User: The target is a bacterial four helix bundle protein.

Target sequence: MKEDMKERTFQFATRIVKLCRVLDDTPGAARTLAKQLLRSGTSIGANVEEGQGSQSKADFVSKYSIACKEARETHYWLRLLVASELMTESRLSELIDESNQLIAILTTIIKKTKEGMK

Starting minibinder sequence: DDWRIAAIFGWHAALIEVAADAGNDEAYREATERLARFVRRVAERIRSDEERRRLLERVYADLPPRVARLVRRLLQ

Co-folded model of the target and the binder:
């Protein structure tokens, strides 16, 4: 479908994996939250990849809607890590911002796909 | 294929909006130019002059006025 979206979500996933490796070194809540973050944060790009191969509007919207749901969940986990003081705002601010941008982008793509232009 | 075109349009529109929100003038112009090139490619595949004009008017109506003016100018 769009290689820029595919690449962007892939790059985001690699940053999530690196963060989760750091969190996995700390037993307890940090390691537990890292497992949730890893699943949701890498699932965004996986669903975009599947949507790239869609041959129907319904399938594309379904896959991108799942990607959007995973982006919202990822945004929540990142904010929770900061609020619980397991990570600092300065370390996560770029990932939090990117996850919020991915939500906005996916939302717009889904809207335009479902409704068409105007 | 209309939904595929709409999806790609949504991607470009979202990038312009993100750049505007960030105050990034260079990204804003680049994203707008990319959208204009995409619209040109789509319009060139339409053989009917009437259908082509209708597409362009739908595109302009769906964009913020400033973006629509820039795209219109770039397509000329």
């Amino acid at each position: 479908m769009k290689e820029d979206m595919k690449e962007r979500t892939f790059q985001f996933a690699t940053r999530i994996v690196k963060l989760c490796r750091v969190l996995d070194d700390t037993p307890g809540a940090a390691r537990t939250l890292a497992k949730q973050l890893l699943r949701s944060g890498t699932s965004i790009g996986a669903n975009v990849e599947e949507g790239q191969g869609s041959q129907s509007k319904a399938d594309f919207v379904s896959k991108y809607s799942i990607a959007c749901k995973e982006a919202r969940e990822t945004h929540y986990w990142l904010r929770l890590l900061v609020a619980s003081e397991l990570m600092t705002e300065s370390r996560l601010s770029e990932l939090i911002d990117e996850s919020n941008q991915l939500i906005a982008i996916l939302t717009t793509i889904i809207k335009k796909t479902k409704e068409g232009m105007k | 294929d209309d939904w595929r075109i709409a999806a790609i349009f949504g991607w470009h529109a979202a990038l312009i909006e993100v750049a505007a929100d960030a105050g990034n003038d260079e990204a804003y112009r680049e994203a707008t130019e990319r959208l204009a090139r995409f619209v040109r490619r789509v319009a060139e595949r339409i053989r009917s002059d009437e259908e082509r004009r209708r597409l362009l008017e739908r595109v302009y109506a769906d964009l913020p006025p400033r973006v629509a003016r820039l795209v219109r100018r770039l397509l000329q």

All structures and binding outcomes here are computed rather than measured.

In the first trial, do the binder substitutions A14L, L55E and D62E make the association less stable?

Expert: Yes, it is predicted to be far less stable. Originally, binder Ala14 in helix 1 rests against target Ile105 and Thr108. In helix 3, Leu55 grazes target Met117 and Asp62 forms a salt bridge with target Lys112. The variant cannot be placed reliably on the target. Leucine may be too bulky at 14, but no substitution can be singled out. The starting sequence remains the working design.

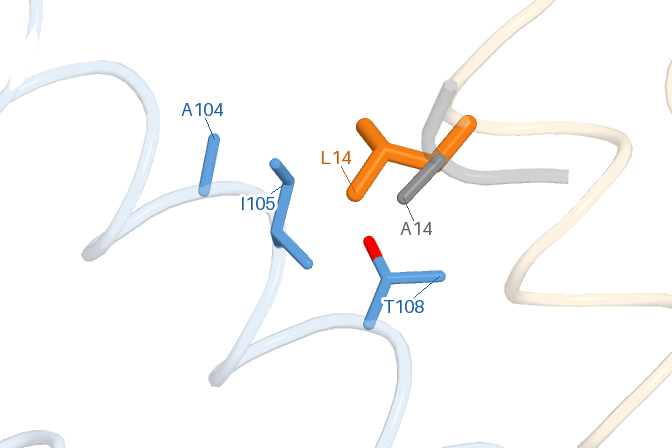
A14L overlaid on the earlier pose near target Ala104, Ile105 and Thr108, with the old side chain gray, the new one orange and target residues blue. The close-ups each come from a single predicted structure, whose polar contacts are dashed; the description keeps to bonds found in a majority of the models.

User: A13V would impair recognition of the target. True?

Expert: Not true; predicted recognition improves. Binder Ala13 has no steady contact, whereas valine reaches target Thr108, probably adding nonpolar packing against its methyl group. A13V joins the working design.

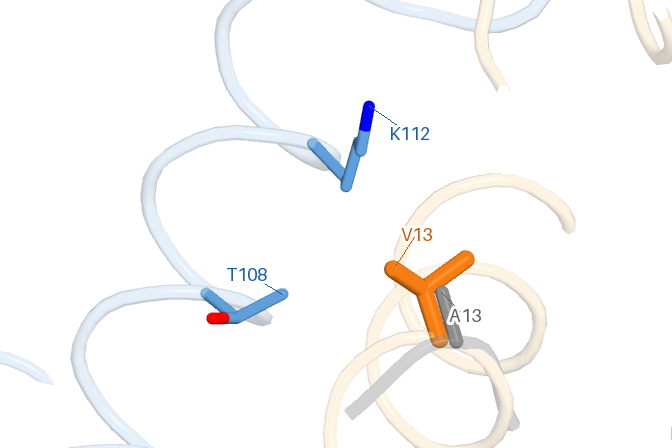
A13V with target Thr108 and Lys112.

User: Does A7F improve binding?

Expert: No, predicted binding is far worse. Binder Ala7 sits against target Phe60, and phenylalanine also reaches Tyr64 and Ile109. Binder Val18 gains target Ile105, but Trp3 loses target Ser54 and Ala6 loses target Met117. The ring may shift helix 1 out of a close fit, so alanine stays.

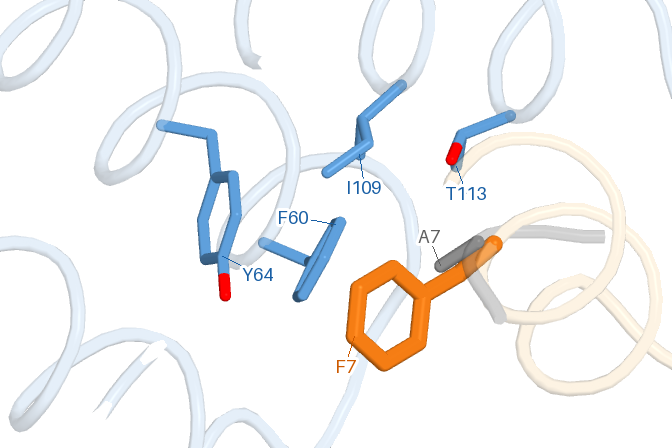
A7F with target Phe60, Tyr64, Ile109 and Thr113.

User: How does a variant with A6V, W11F and R58K compare with the working design?

Expert: It is predicted to bind about as well. Binder Val6 adds target Lys112 to alanine's contacts with Gly116 and Met117. Phe11 keeps tryptophan's partners, target Asp4, Met5, Ile105 and Ile109, and adds Met1. Lys58 loses arginine's hydrogen bond to the target Lys118 backbone, while binder Phe9 and Val13 lose target Lys112 and Thr108, respectively. Gains and losses may cancel, and nothing is kept.

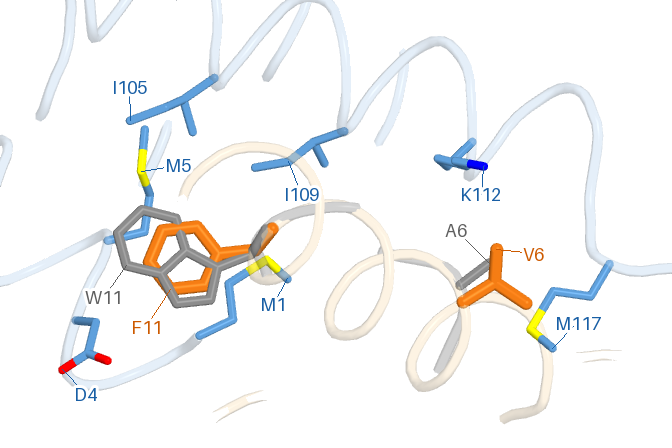
W11F and A6V with target Met1, Asp4, Met5, Ile105, Ile109, Lys112 and Met117.

User: Does binding get worse or better with A14G?

Expert: Better, according to the prediction. Binder Ala14 presses against target Ile105 and Thr108, while glycine only brushes them, and binder Val18 gains contact with Ile105. Glycine usually destabilizes a helix, but removing the methyl here may let helix 1 settle closer to the target. A14G is carried forward.

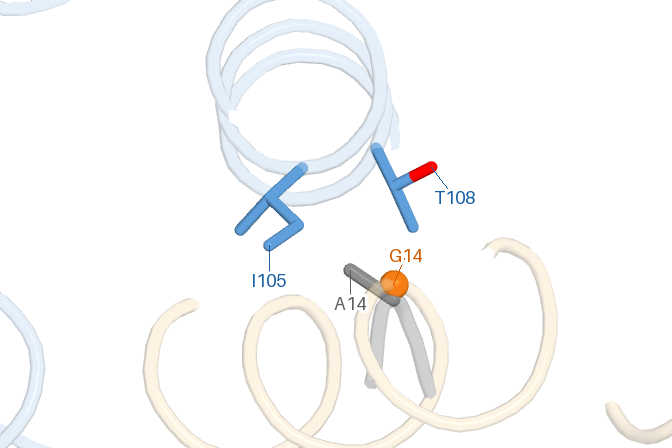
A14G with target Ile105 and Thr108.

User: Does D62N make the association less stable?

Expert: No, predicted stability is about the same. In the working design, binder Asp62 only skims target Lys112. Neutral asparagine makes a hydrogen bond with that lysine involving the backbone, while binder Ala6 loses target Met117. The negative charge seems dispensable, though Asp62 stays.

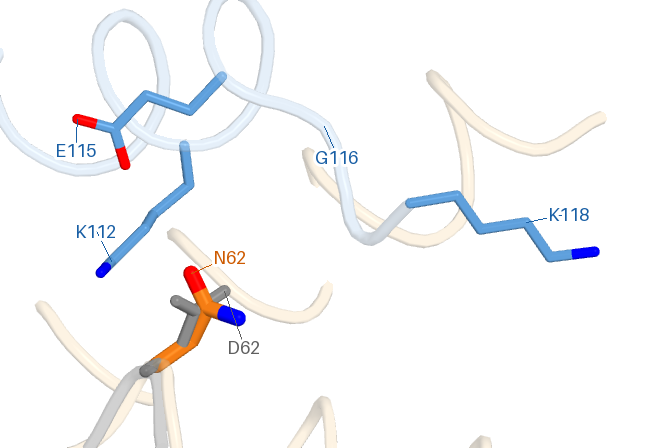
D62N with target Lys112, Glu115, Gly116 and Lys118.

User: L15V would impair recognition. True?

Expert: Not true; modelled recognition holds steady. Leucine and valine at binder position 15 both make only glancing contact with target Arg8 and Ile105, so shortening the side chain probably gives up little. Leu15 remains.

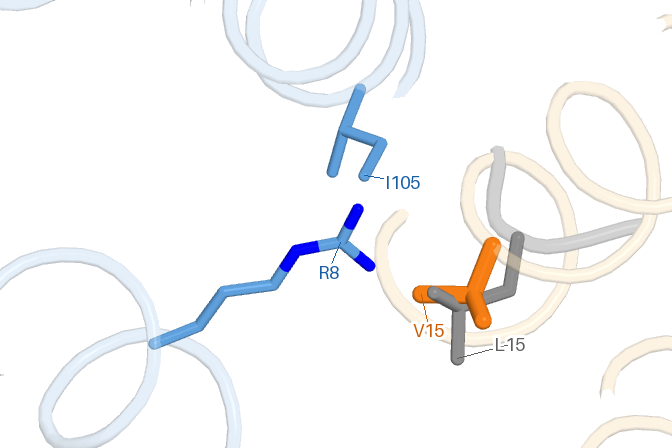
L15V with target Arg8 and Ile105.

User: Do G10A, W11F and R58K together improve binding?

Expert: No, they make predicted binding worse. Binder Gly10 lightly touches target Thr108, Ile109 and Lys112, and alanine presses against them. Phe11 keeps tryptophan's contacts and adds target Glu3, Lys58 still hydrogen bonds to target Lys118, and binder Ala6 loses target Met117. W11F and R58K appeared in an earlier neutral combination, which casts suspicion on G10A without isolating it. None is kept.

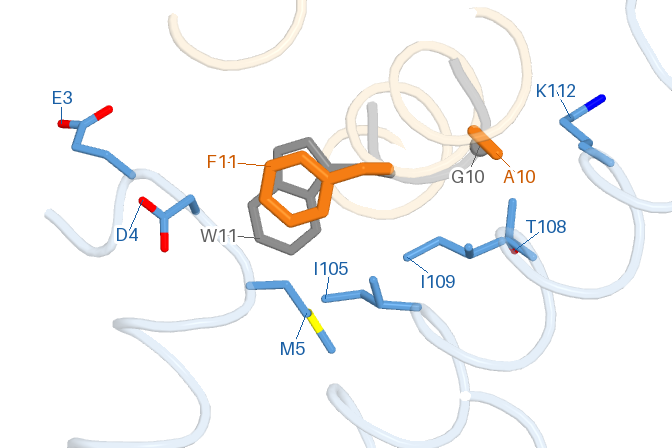
W11F and G10A with target Glu3, Asp4, Met5, Ile105, Thr108, Ile109 and Lys112.

User: How does the variant with A6V, G14A and R58K bind?

Expert: More weakly than the working design, in the prediction. Binder Val6 trades target Met117 for Lys112, Ala14 again leans on target Ile105 and Thr108, and Lys58 loses the hydrogen bond to target Lys118. Binder Phe9 and Val13 also lose target Lys112 and Thr108, respectively. Undoing the favorable A14G plausibly contributes, though the other substitutions may too. The working design stands.

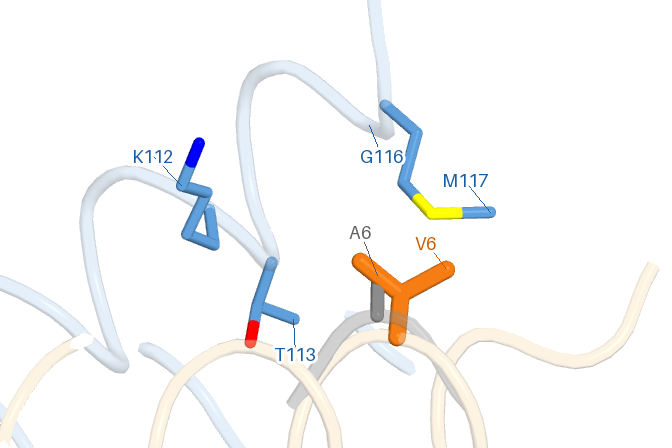
A6V with target Lys112, Thr113, Gly116 and Met117.

User: Is binding worse or better with I8T?

Expert: Most likely neither, by the prediction. Binder position 8 has no steady target contact as isoleucine or threonine, which may explain why a smaller, polar side chain is tolerated. Ile8 stays.

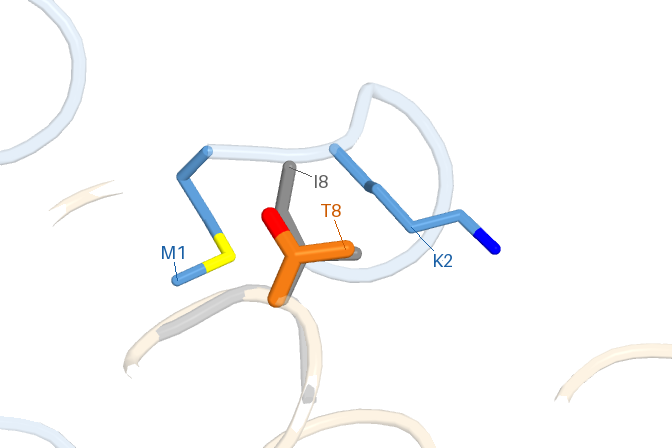
I8T with target Met1 and Lys2.

User: Does E17K make the association less stable?

Expert: No, computed stability hardly changes. Binder Glu17 hydrogen bonds to target Thr108, which lysine merely grazes. Meanwhile, binder Arg34 in helix 2 gains a salt bridge with target Asp4. Either that compensates or the hydrogen bond matters little. Glu17 is retained.

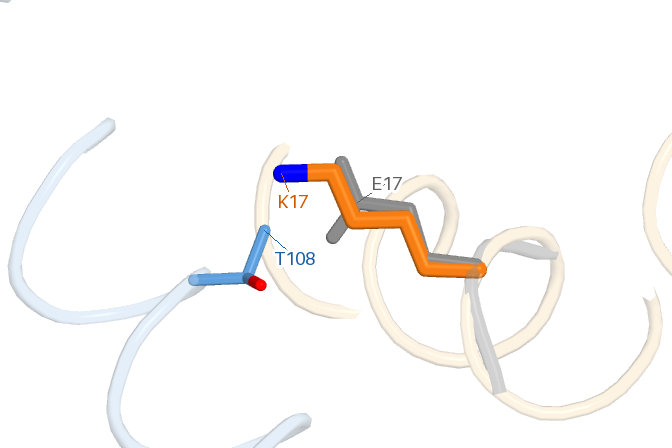
E17K with target Thr108.

User: D1E, G14V and E17R together would impair recognition. True?

Expert: True; predicted recognition is far worse, and no dependable bound arrangement emerges. Beforehand, binder Asp1 in the opening loop has no steady contact, Gly14 brushes target Ile105 and Thr108, and Glu17 hydrogen bonds to Thr108. Since position 17 tolerates lysine and position 14 prefers glycine to alanine, crowding by branched Val14 is the likeliest cause, though it is not isolated. All are dropped.

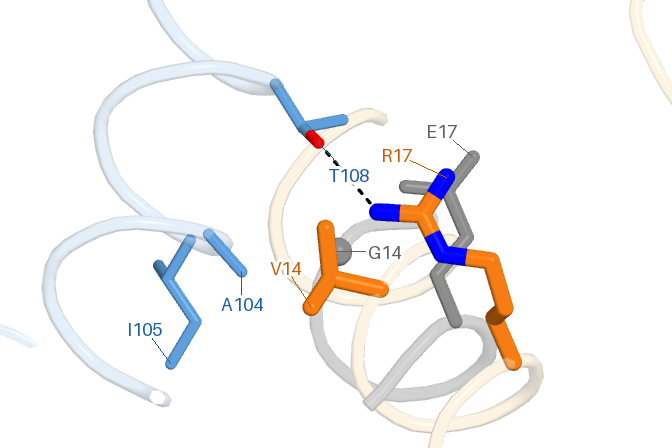
G14V and E17R with target Ala104, Ile105 and Thr108.

User: Does R58Q improve binding?

Expert: No, it is predicted to be roughly neutral. Like arginine, glutamine at binder position 58 lies against target Lys118 and hydrogen bonds to its backbone. An uncharged donor apparently serves as well. Arg58 stays.

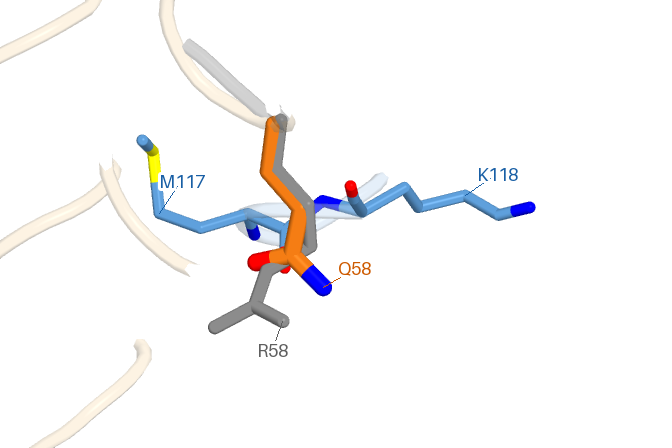
R58Q with target Met117 and Lys118.

User: How does the R4M variant compare with the working design?

Expert: It is expected to bind about equally. Binder Arg4 hydrogen bonds to the backbone of target Ser54, in a loop. Methionine's side chain cannot donate that bond and only skims the serine, so the bond appears to contribute little. Arg4 remains.

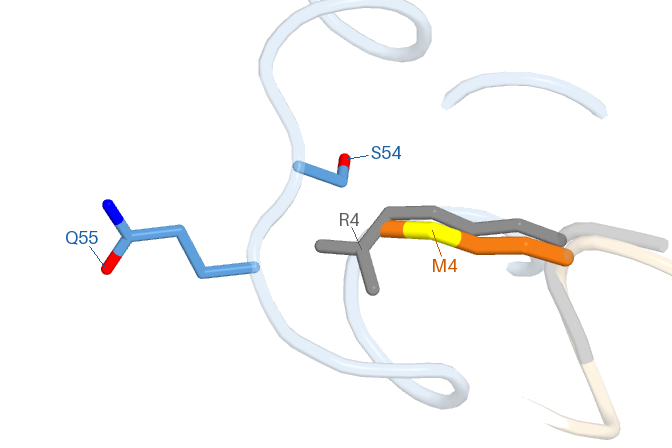
R4M with target Ser54 and Gln55.

User: Does binding get worse or better with I8W?

Expert: Worse, the prediction says. Binder Ile8 has no steady contact, while tryptophan lies against target Asp4. A large ring may hinder hydration of that carboxylate or crowd the start of the target chain, a problem the smaller threonine would avoid. I8W is discarded.

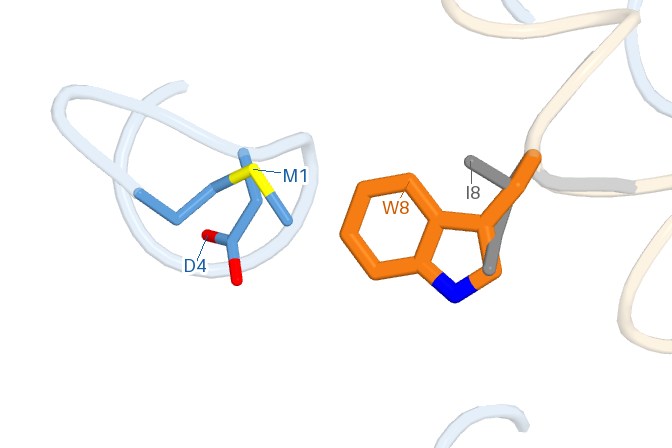
I8W with target Met1 and Asp4.

User: Do W11F, Y28W and L55F make the association less stable?

Expert: No, it is predicted to become more stable. Binder Phe11 keeps tryptophan's contacts with target Asp4, Met5, Ile105 and Ile109. Position 28 in helix 2 has no steady target contact before or after, and position 55 goes from none to a light touch on target Met117. These contacts do not clearly explain the gain, and no substitution can take the credit alone. All three enter the working design.

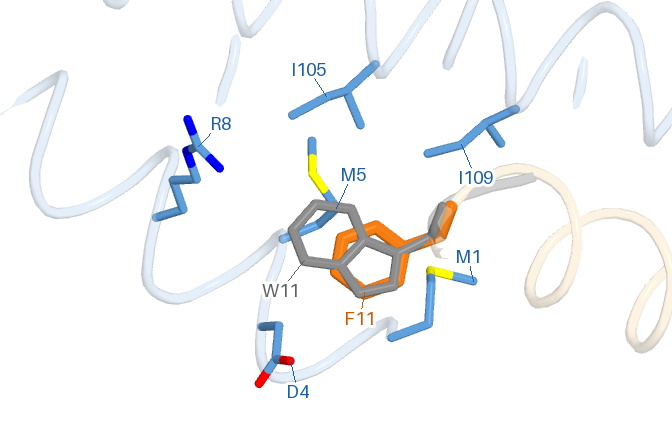
W11F with target Met1, Asp4, Met5, Arg8, Ile105 and Ile109.

User: G10A on its own would impair recognition. True?

Expert: True; predicted recognition is far worse. Alanine turns binder Gly10's light touch on target Thr108, Ile109 and Lys112 into firm contact, and binder Val13 also reaches Lys112. Despite the extra contact, the methyl probably acts as a wedge between closely fitted helices. This fits the earlier setback involving G10A, and Gly10 stays.

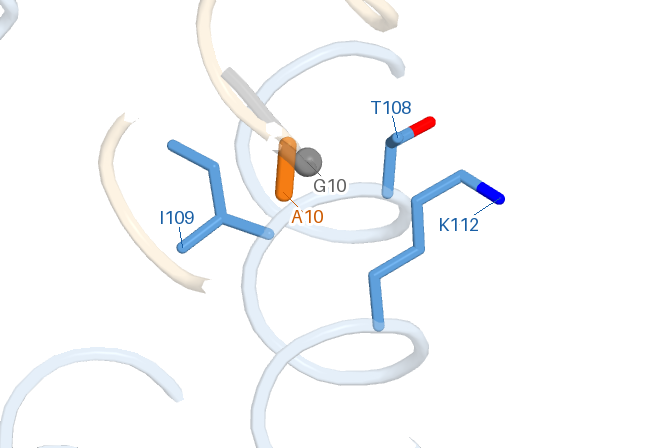
G10A with target Thr108, Ile109 and Lys112.

User: Which design is best overall?

Expert: The working design carrying W11F, A13V, A14G, Y28W and L55F. It is predicted to bind far better than the start, with a confidently modelled interface.

Final sequence: DDWRIAAIFGFHVGLIEVAADAGNDEAWREATERLARFVRRVAERIRSDEERRRFLERVYADLPPRVARLVRRLLQ

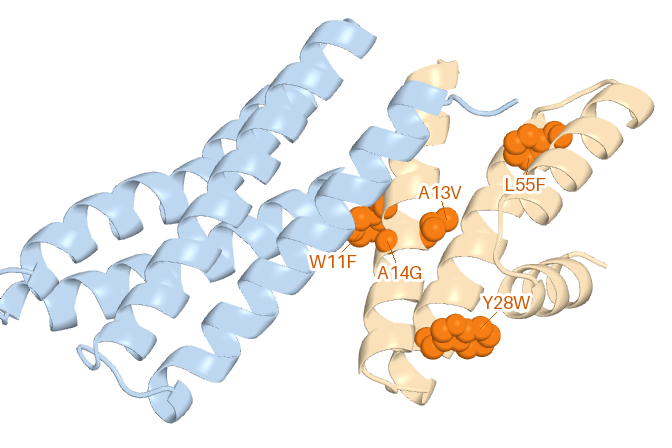
The final complex, with the target pale blue, the binder pale orange and side chains that differ from the start as orange spheres.

User: What does this target want from a binder?

Expert: The predictions favor a closely fitting helix 1 with small residues facing the target: glycine at 10 and 14 against the target's Ile105 to Lys112 stretch, and alanine at 7 against target Phe60. Valine at 13 adds packing on target Thr108.

Larger nonpolar binder residues surround them. Trp3 meets target Ser56, Lys57, Phe60 and Thr113; Phe9 meets target Lys112 and Met117; an aromatic ring at 11 covers target Met5, Ile105 and Ile109; and Val18 meets target Gln101 and Ile105. Trp3, Phe9 and Val18 are never varied, so their importance is inferred from contacts.

The polar binder positions 4, 17, 58 and 62 each tolerate a change of charge. What the predictions disfavor is added bulk at 7, 10 or 14, or tryptophan at 8, even when it creates more contact with the target.